# Fitting a nanobody to the death domain of TNF receptor superfamily member 16

This site on the death domain of chicken tumor necrosis factor receptor superfamily member 16 mixes two kinds of chemistry. Its helices expose alanines, leucines and aromatic rings beside acidic and basic side chains, so a binder has to cover nonpolar surface without burying an unpartnered charge. Every structure and outcome here is a computational prediction, judged at the interface, and none is a measurement.

The target sequence: QEEVEKLLSSSAEETWRQLAGELGYKEDLIDCFTREESPARALLADWSAKETATLDALLVALRKIQRGDIAESLYSES

The starting nanobody: QGQLVESGGGLVQPGGSLRLSCADAGSSFSSFALAWYRQAPGKERELVARIYIGGSTDYADFVKGRFTISRDNAKSTLYLQMNSLKPEDTAMYYCARFDFEGFKFRTYWGQGTRVTVSA

Numbering is sequential along each chain and follows no antibody scheme. At the start, the binder's CDR1 sits by target E36, R41 and D46, CDR2 reaches from target F33 to E51, and CDR3 lays phenylalanines across the surface around target L44, S48 and L74. Each round is compared with the parent, the best design so far.

## Round 1: S31G + L34F

With S31G + L34F, predicted affinity rises, and the pair is carried forward. In CDR1, glycine gives up the serine's hydrogen bond to target E36 but keeps the backbone bond to R41. Binder F32 now leans on R41, while binder A33 leaves target D46. Position 34 makes no lasting contact as either residue. The loop may be settling differently, but neither swap can be credited alone.

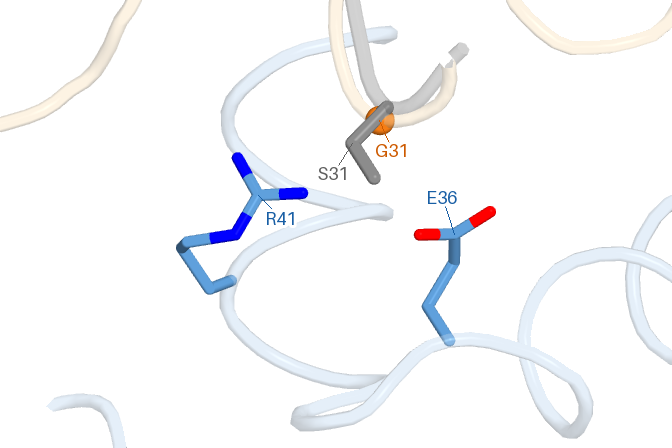
S31G beside target E36 and R41, with the old side chain gray, the new one orange and the target's residues blue. Each close-up shows one of several predicted models, with close polar atoms joined by dashes; the discussion ignores those that don't recur across predictions.

## Round 2: R50L + F103A

R50L + F103A ranks far worse and is dropped. In the parent, R50 of CDR2 forms a salt bridge with target E51, and F103 of CDR3 covers target E3, V4, L74 and E77. The variant cannot be placed reliably. Losing either the charge pair or the broad ring could account for that.

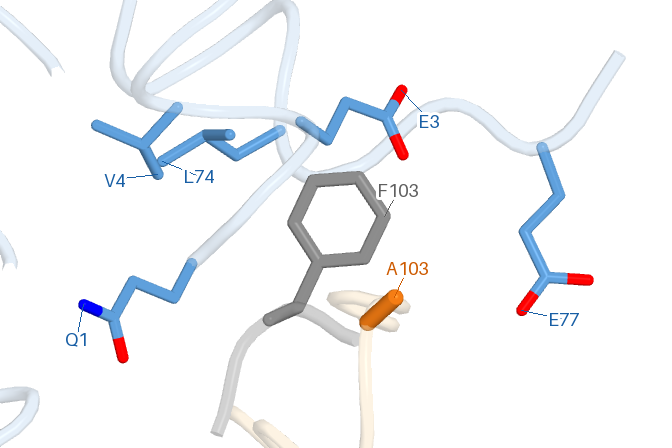
F103A with target Q1, E3, V4, L74 and E77.

## Round 3: F100I

F100I leaves computed binding about level, so the parent stays. This CDR3 phenylalanine rests against target L44 and L58, whereas isoleucine meets V4 and L44. Elsewhere, gains and losses appear to balance: binder S30 finds a hydrogen bond to target E36, for instance, while binder F98 loses target S48. An aromatic ring seems dispensable here.

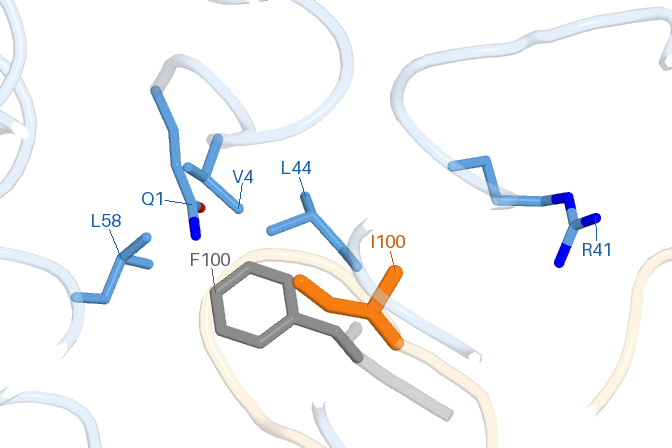
F100I among target Q1, V4, R41, L44 and L58.

## Round 4: F105N

F105N is predicted to impair binding severely and is discarded. The parent's CDR3 ring lies across target W47, S48, T54 and L55, and with asparagine no dependable complex emerges. A polar amide is costly to strip of water and probably makes a poor cover for this partly hydrophobic patch.

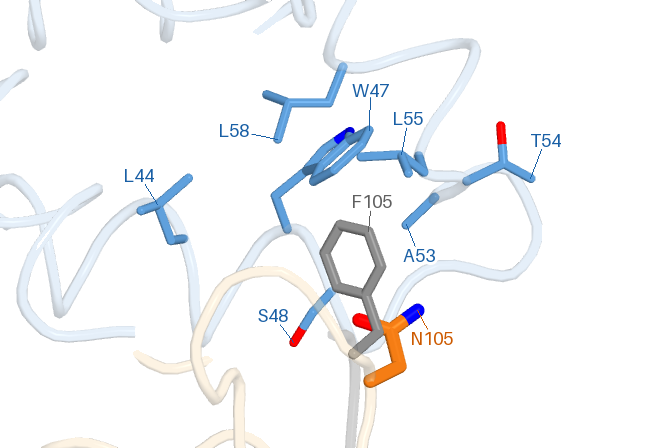
F105N by target W47, S48, T54, L55 and their neighbors.

## Round 5: Y52N

Y52N comes out far behind in the prediction, and tyrosine stays. From CDR2 it spans target D46, A49 and K50, offering a flat face suited to an alanine methyl and a lysine's carbon chain. The variant's position is uncertain, but asparagine presumably offers too little surface to do that job.

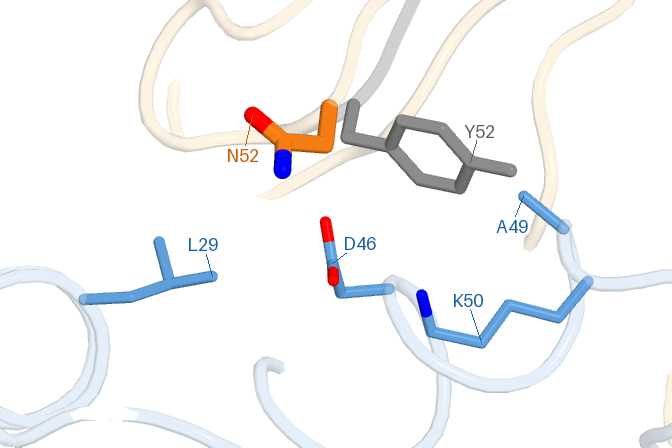
Y52N facing target L29, D46, A49 and K50.

## Round 6: E101V + G102T + F105P

E101V + G102T + F105P ranks slightly better and becomes the parent. Proline keeps target S48 and T54, adds A53 and gives up W47 and L55, while binder F100 takes over W47. Valine loses the glutamate's glancing touch on target Q1, and threonine only brushes Q1, as glycine did. Adding proline and removing glycine may stiffen CDR3, although the small gain belongs to the three swaps together.

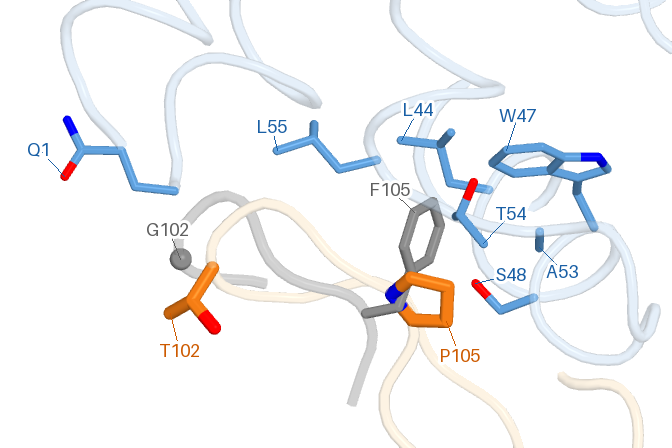
F105P and G102T, with target residues including Q1, W47, S48, A53 and T54.

## Round 7: R106V

Computed binding goes up with R106V, which joins the parent. Neither side chain at this CDR3 position holds a contact with the target, so the effect looks indirect. Binder D99 regains the salt bridge to target R41 seen in the starting design, and binder F100 loses a contact with target V4. Perhaps removing a positive charge from the loop leaves D99 freer to pair across the interface.

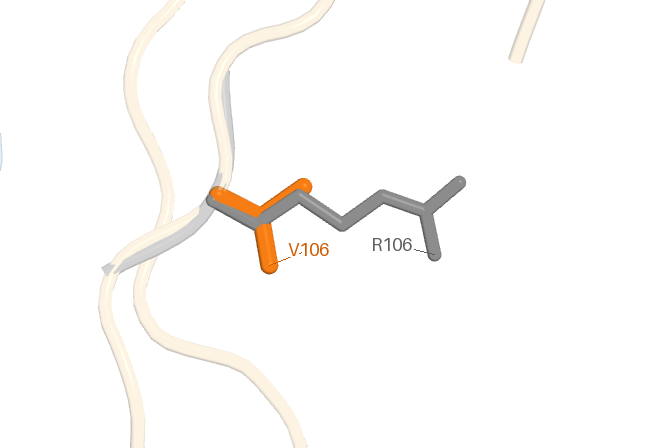
R106V, with no target residue near enough to draw.

## Round 8: F32L + A33Y + F100W

Predicted affinity falls steeply with F32L + A33Y + F100W, and the parent stands. Binder F32 had been lying against target R41 and A45, A33 grazing A45, D46 and A49, and F100 contacting L44, W47 and L58. No trustworthy arrangement replaces these. Tyrosine or tryptophan may crowd the interface, or leucine may cover too little.

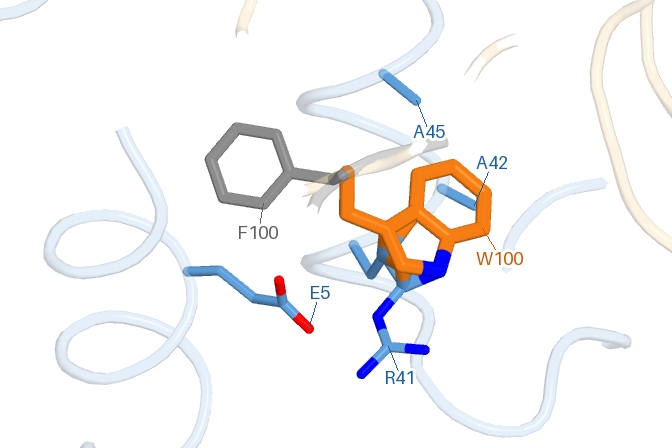
F100W near target E5, R41, A42 and A45, with the old binder overlaid on the new pose.

## Round 9: G31S + Y52P + F98Y

G31S + Y52P + F98Y ranks far below the parent and is set aside. The model finds no convincing way to seat it. Proline removes the ring over target D46, A49 and K50 and could distort CDR2. Tyrosine adds a hydroxyl where binder F98 meets target S48 and A49, and serine returns beside target R41. Any of these could contribute.

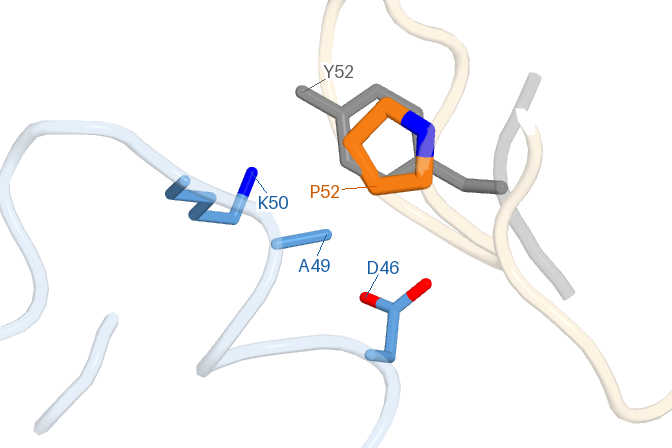
Y52P opposite target D46, A49 and K50.

## Round 10: G31S + P105F

G31S + P105F, which restores two starting residues, sends computed binding sharply down and is not kept. Serine recovers its hydrogen bond to target E36, and phenylalanine reaches target W47 in place of A53. Meanwhile binder S30 loses its own bond to E36, and binder F32 comes off target R41 and A45. The serine's bond may therefore be a mere exchange that costs CDR1 packing, though losing proline could matter too.

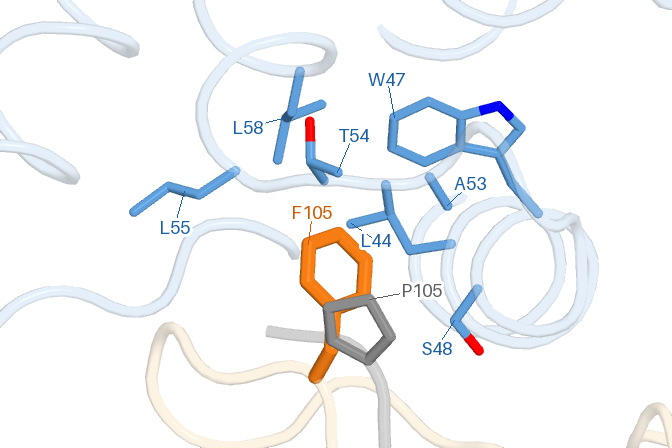
P105F against the target surface around W47, S48, A53 and T54.

## Round 11: G31S + V101E + P105F

G31S + V101E + P105F comes out far behind in the prediction, leaving the parent unchanged. Position 101 has no persistent partner either way, and F105 meets target W47 and S48 without proline's contacts to A53 and T54. Binder S31 again bonds to target E36 as S30 and F32 lose their contacts. A new main-chain hydrogen bond between binder T102 and target V4 evidently does not compensate.

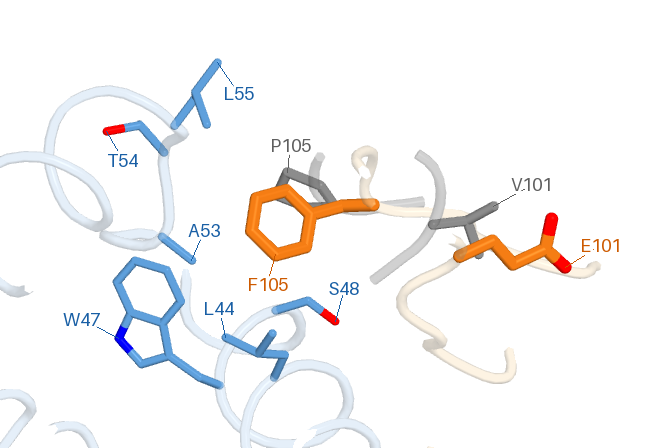
P105F and V101E, with target L44, W47, S48, A53, T54 and L55.

## Round 12: Y52H

Y52H ranks worse and is not adopted. Histidine stays against target D46 and hydrogen bonds to it, but no longer covers A49 or K50. Despite some new contacts elsewhere, binder S30 lets go of target E36, and F32 and D99 lose their packing and salt bridge with target R41. The penalty is milder than for asparagine, suggesting that ring area counts for more here than an extra polar bond.

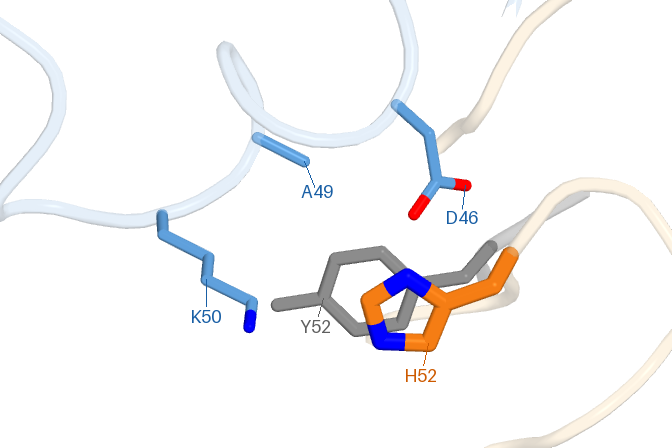
Y52H alongside target D46, A49 and K50.

## Round 13: Y52L + I53Y + G54Y

Y52L + I53Y + G54Y is predicted to impair binding greatly, so CDR2 stays as it was. In the parent, I53 nestles against target F33, A42 and D46 and bonds to D46 through its backbone, while G54 skims target L29 and C32. The variant has no well-defined placement. The added tyrosines may not fit, and losing the ring at 52 might suffice by itself.

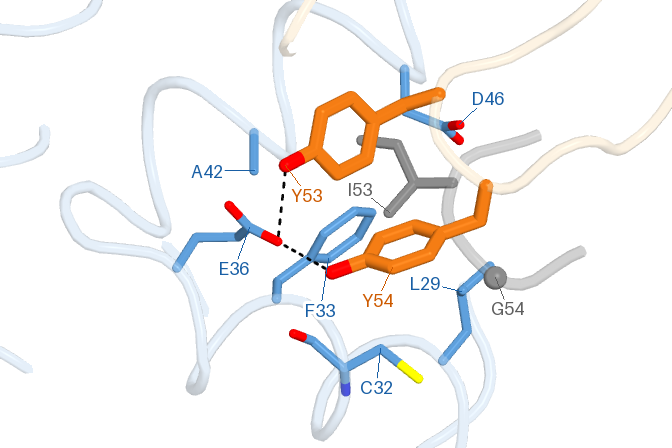
I53Y and G54Y near target L29, C32, F33, E36, A42 and D46.

## Round 14: G31Y + R50H + F98Y

With G31Y + R50H + F98Y, predicted affinity falls a long way, and the parent is retained. Binder R50 normally lies along target A49, hydrogen bonds to its backbone and pairs with E51, a combination that a shorter, mostly neutral histidine is unlikely to match. Extra bulk near target R41 or a hydroxyl near S48 may also hurt, but the modelled complex is too uncertain to tell.

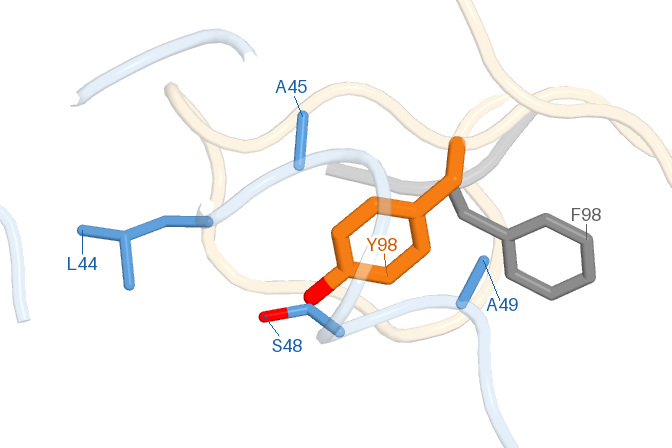
F98Y next to target L44, A45, S48 and A49.

## Round 15: G31W + F100L

G31W + F100L ranks far worse and goes no further. The parent's G31 backbone bonds to target R41 and its F100 sits on target L44, W47 and L58, while the variant yields no reliable geometry. Since isoleucine was tolerated at 100 in an earlier parent, suspicion leans toward the bulky tryptophan, although leucine's different shape is not ruled out.

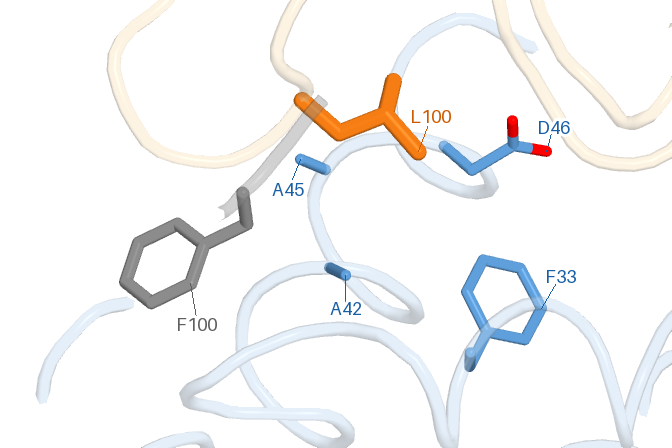
F100L near target F33, A42, A45 and D46, with the old binder superposed on the new pose.

## Round 16: F32W + Y52K + F98N

Computed binding goes down heavily with F32W + Y52K + F98N, and none of the swaps is kept. They enlarge the ring over target R41 and A45 and replace both rings around target A49 with polar chains. Lost nonpolar cover is a plausible cause, though there is no credible bound structure to check it against.

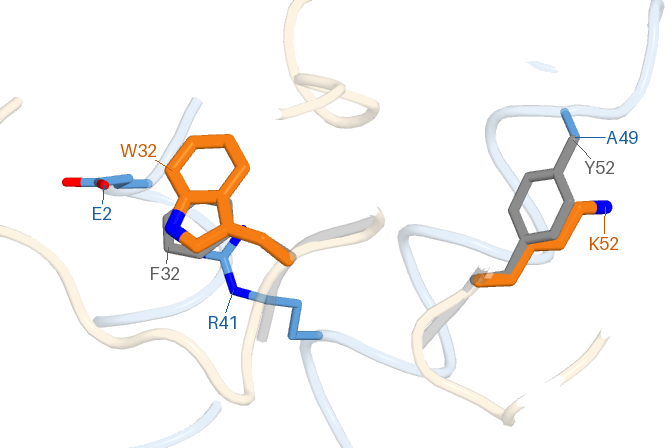
F32W and Y52K with target E2, R41 and A49, the old binder laid over the new pose.

## What this target wants from a binder

The best design is the one from round 7: QGQLVESGGGLVQPGGSLRLSCADAGSSFSGFAFAWYRQAPGKERELVARIYIGGSTDYADFVKGRFTISRDNAKSTLYLQMNSLKPEDTAMYYCARFDFVTFKPVTYWGQGTRVTVSA

It carries S31G + L34F + E101V + G102T + F105P + R106V and ranks far better than the start, with moderate confidence in its predicted interface.

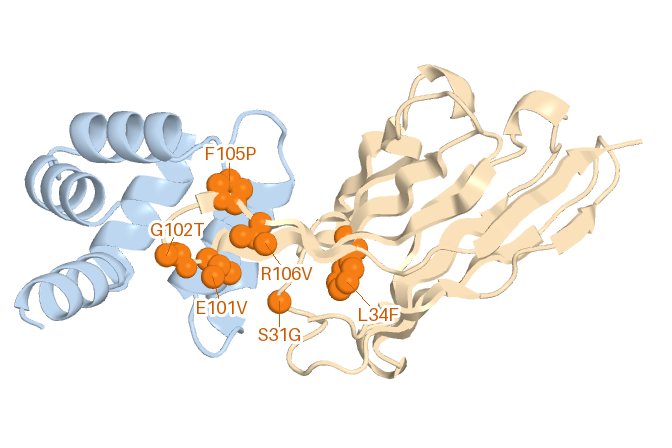
The whole final complex, with the target pale blue, the binder pale orange and side chains that differ from the start as orange spheres.

The predictions favor broad rings over the target helix bearing D46 and A49. The evidence is clearest for binder Y52, where both asparagine and histidine rank worse. Binder I53 and F98 extend that cover, F103 reaches target L74 and E77, and R50 supplies a long positive chain for target E51, though these were only changed in combination. Binder D99 provides the negative partner for target R41, and valine is favored over arginine at 106, outside the contact surface.

In CDR3, position 100 suits a hydrophobic side chain against target L44, with phenylalanine and isoleucine about equal where compared. Position 105 appears to want a nonpolar ring, and asparagine is best avoided. Proline there together with glycine at 31 is strongly preferred to the starting pair, in models where binder S30 bonds to target E36 and F32 rests on R41.

The predictions disfavor the tested combinations that put large aromatics at binder positions 31, 33 or 54, as well as swaps that gain a hydrogen bond while giving up existing packing.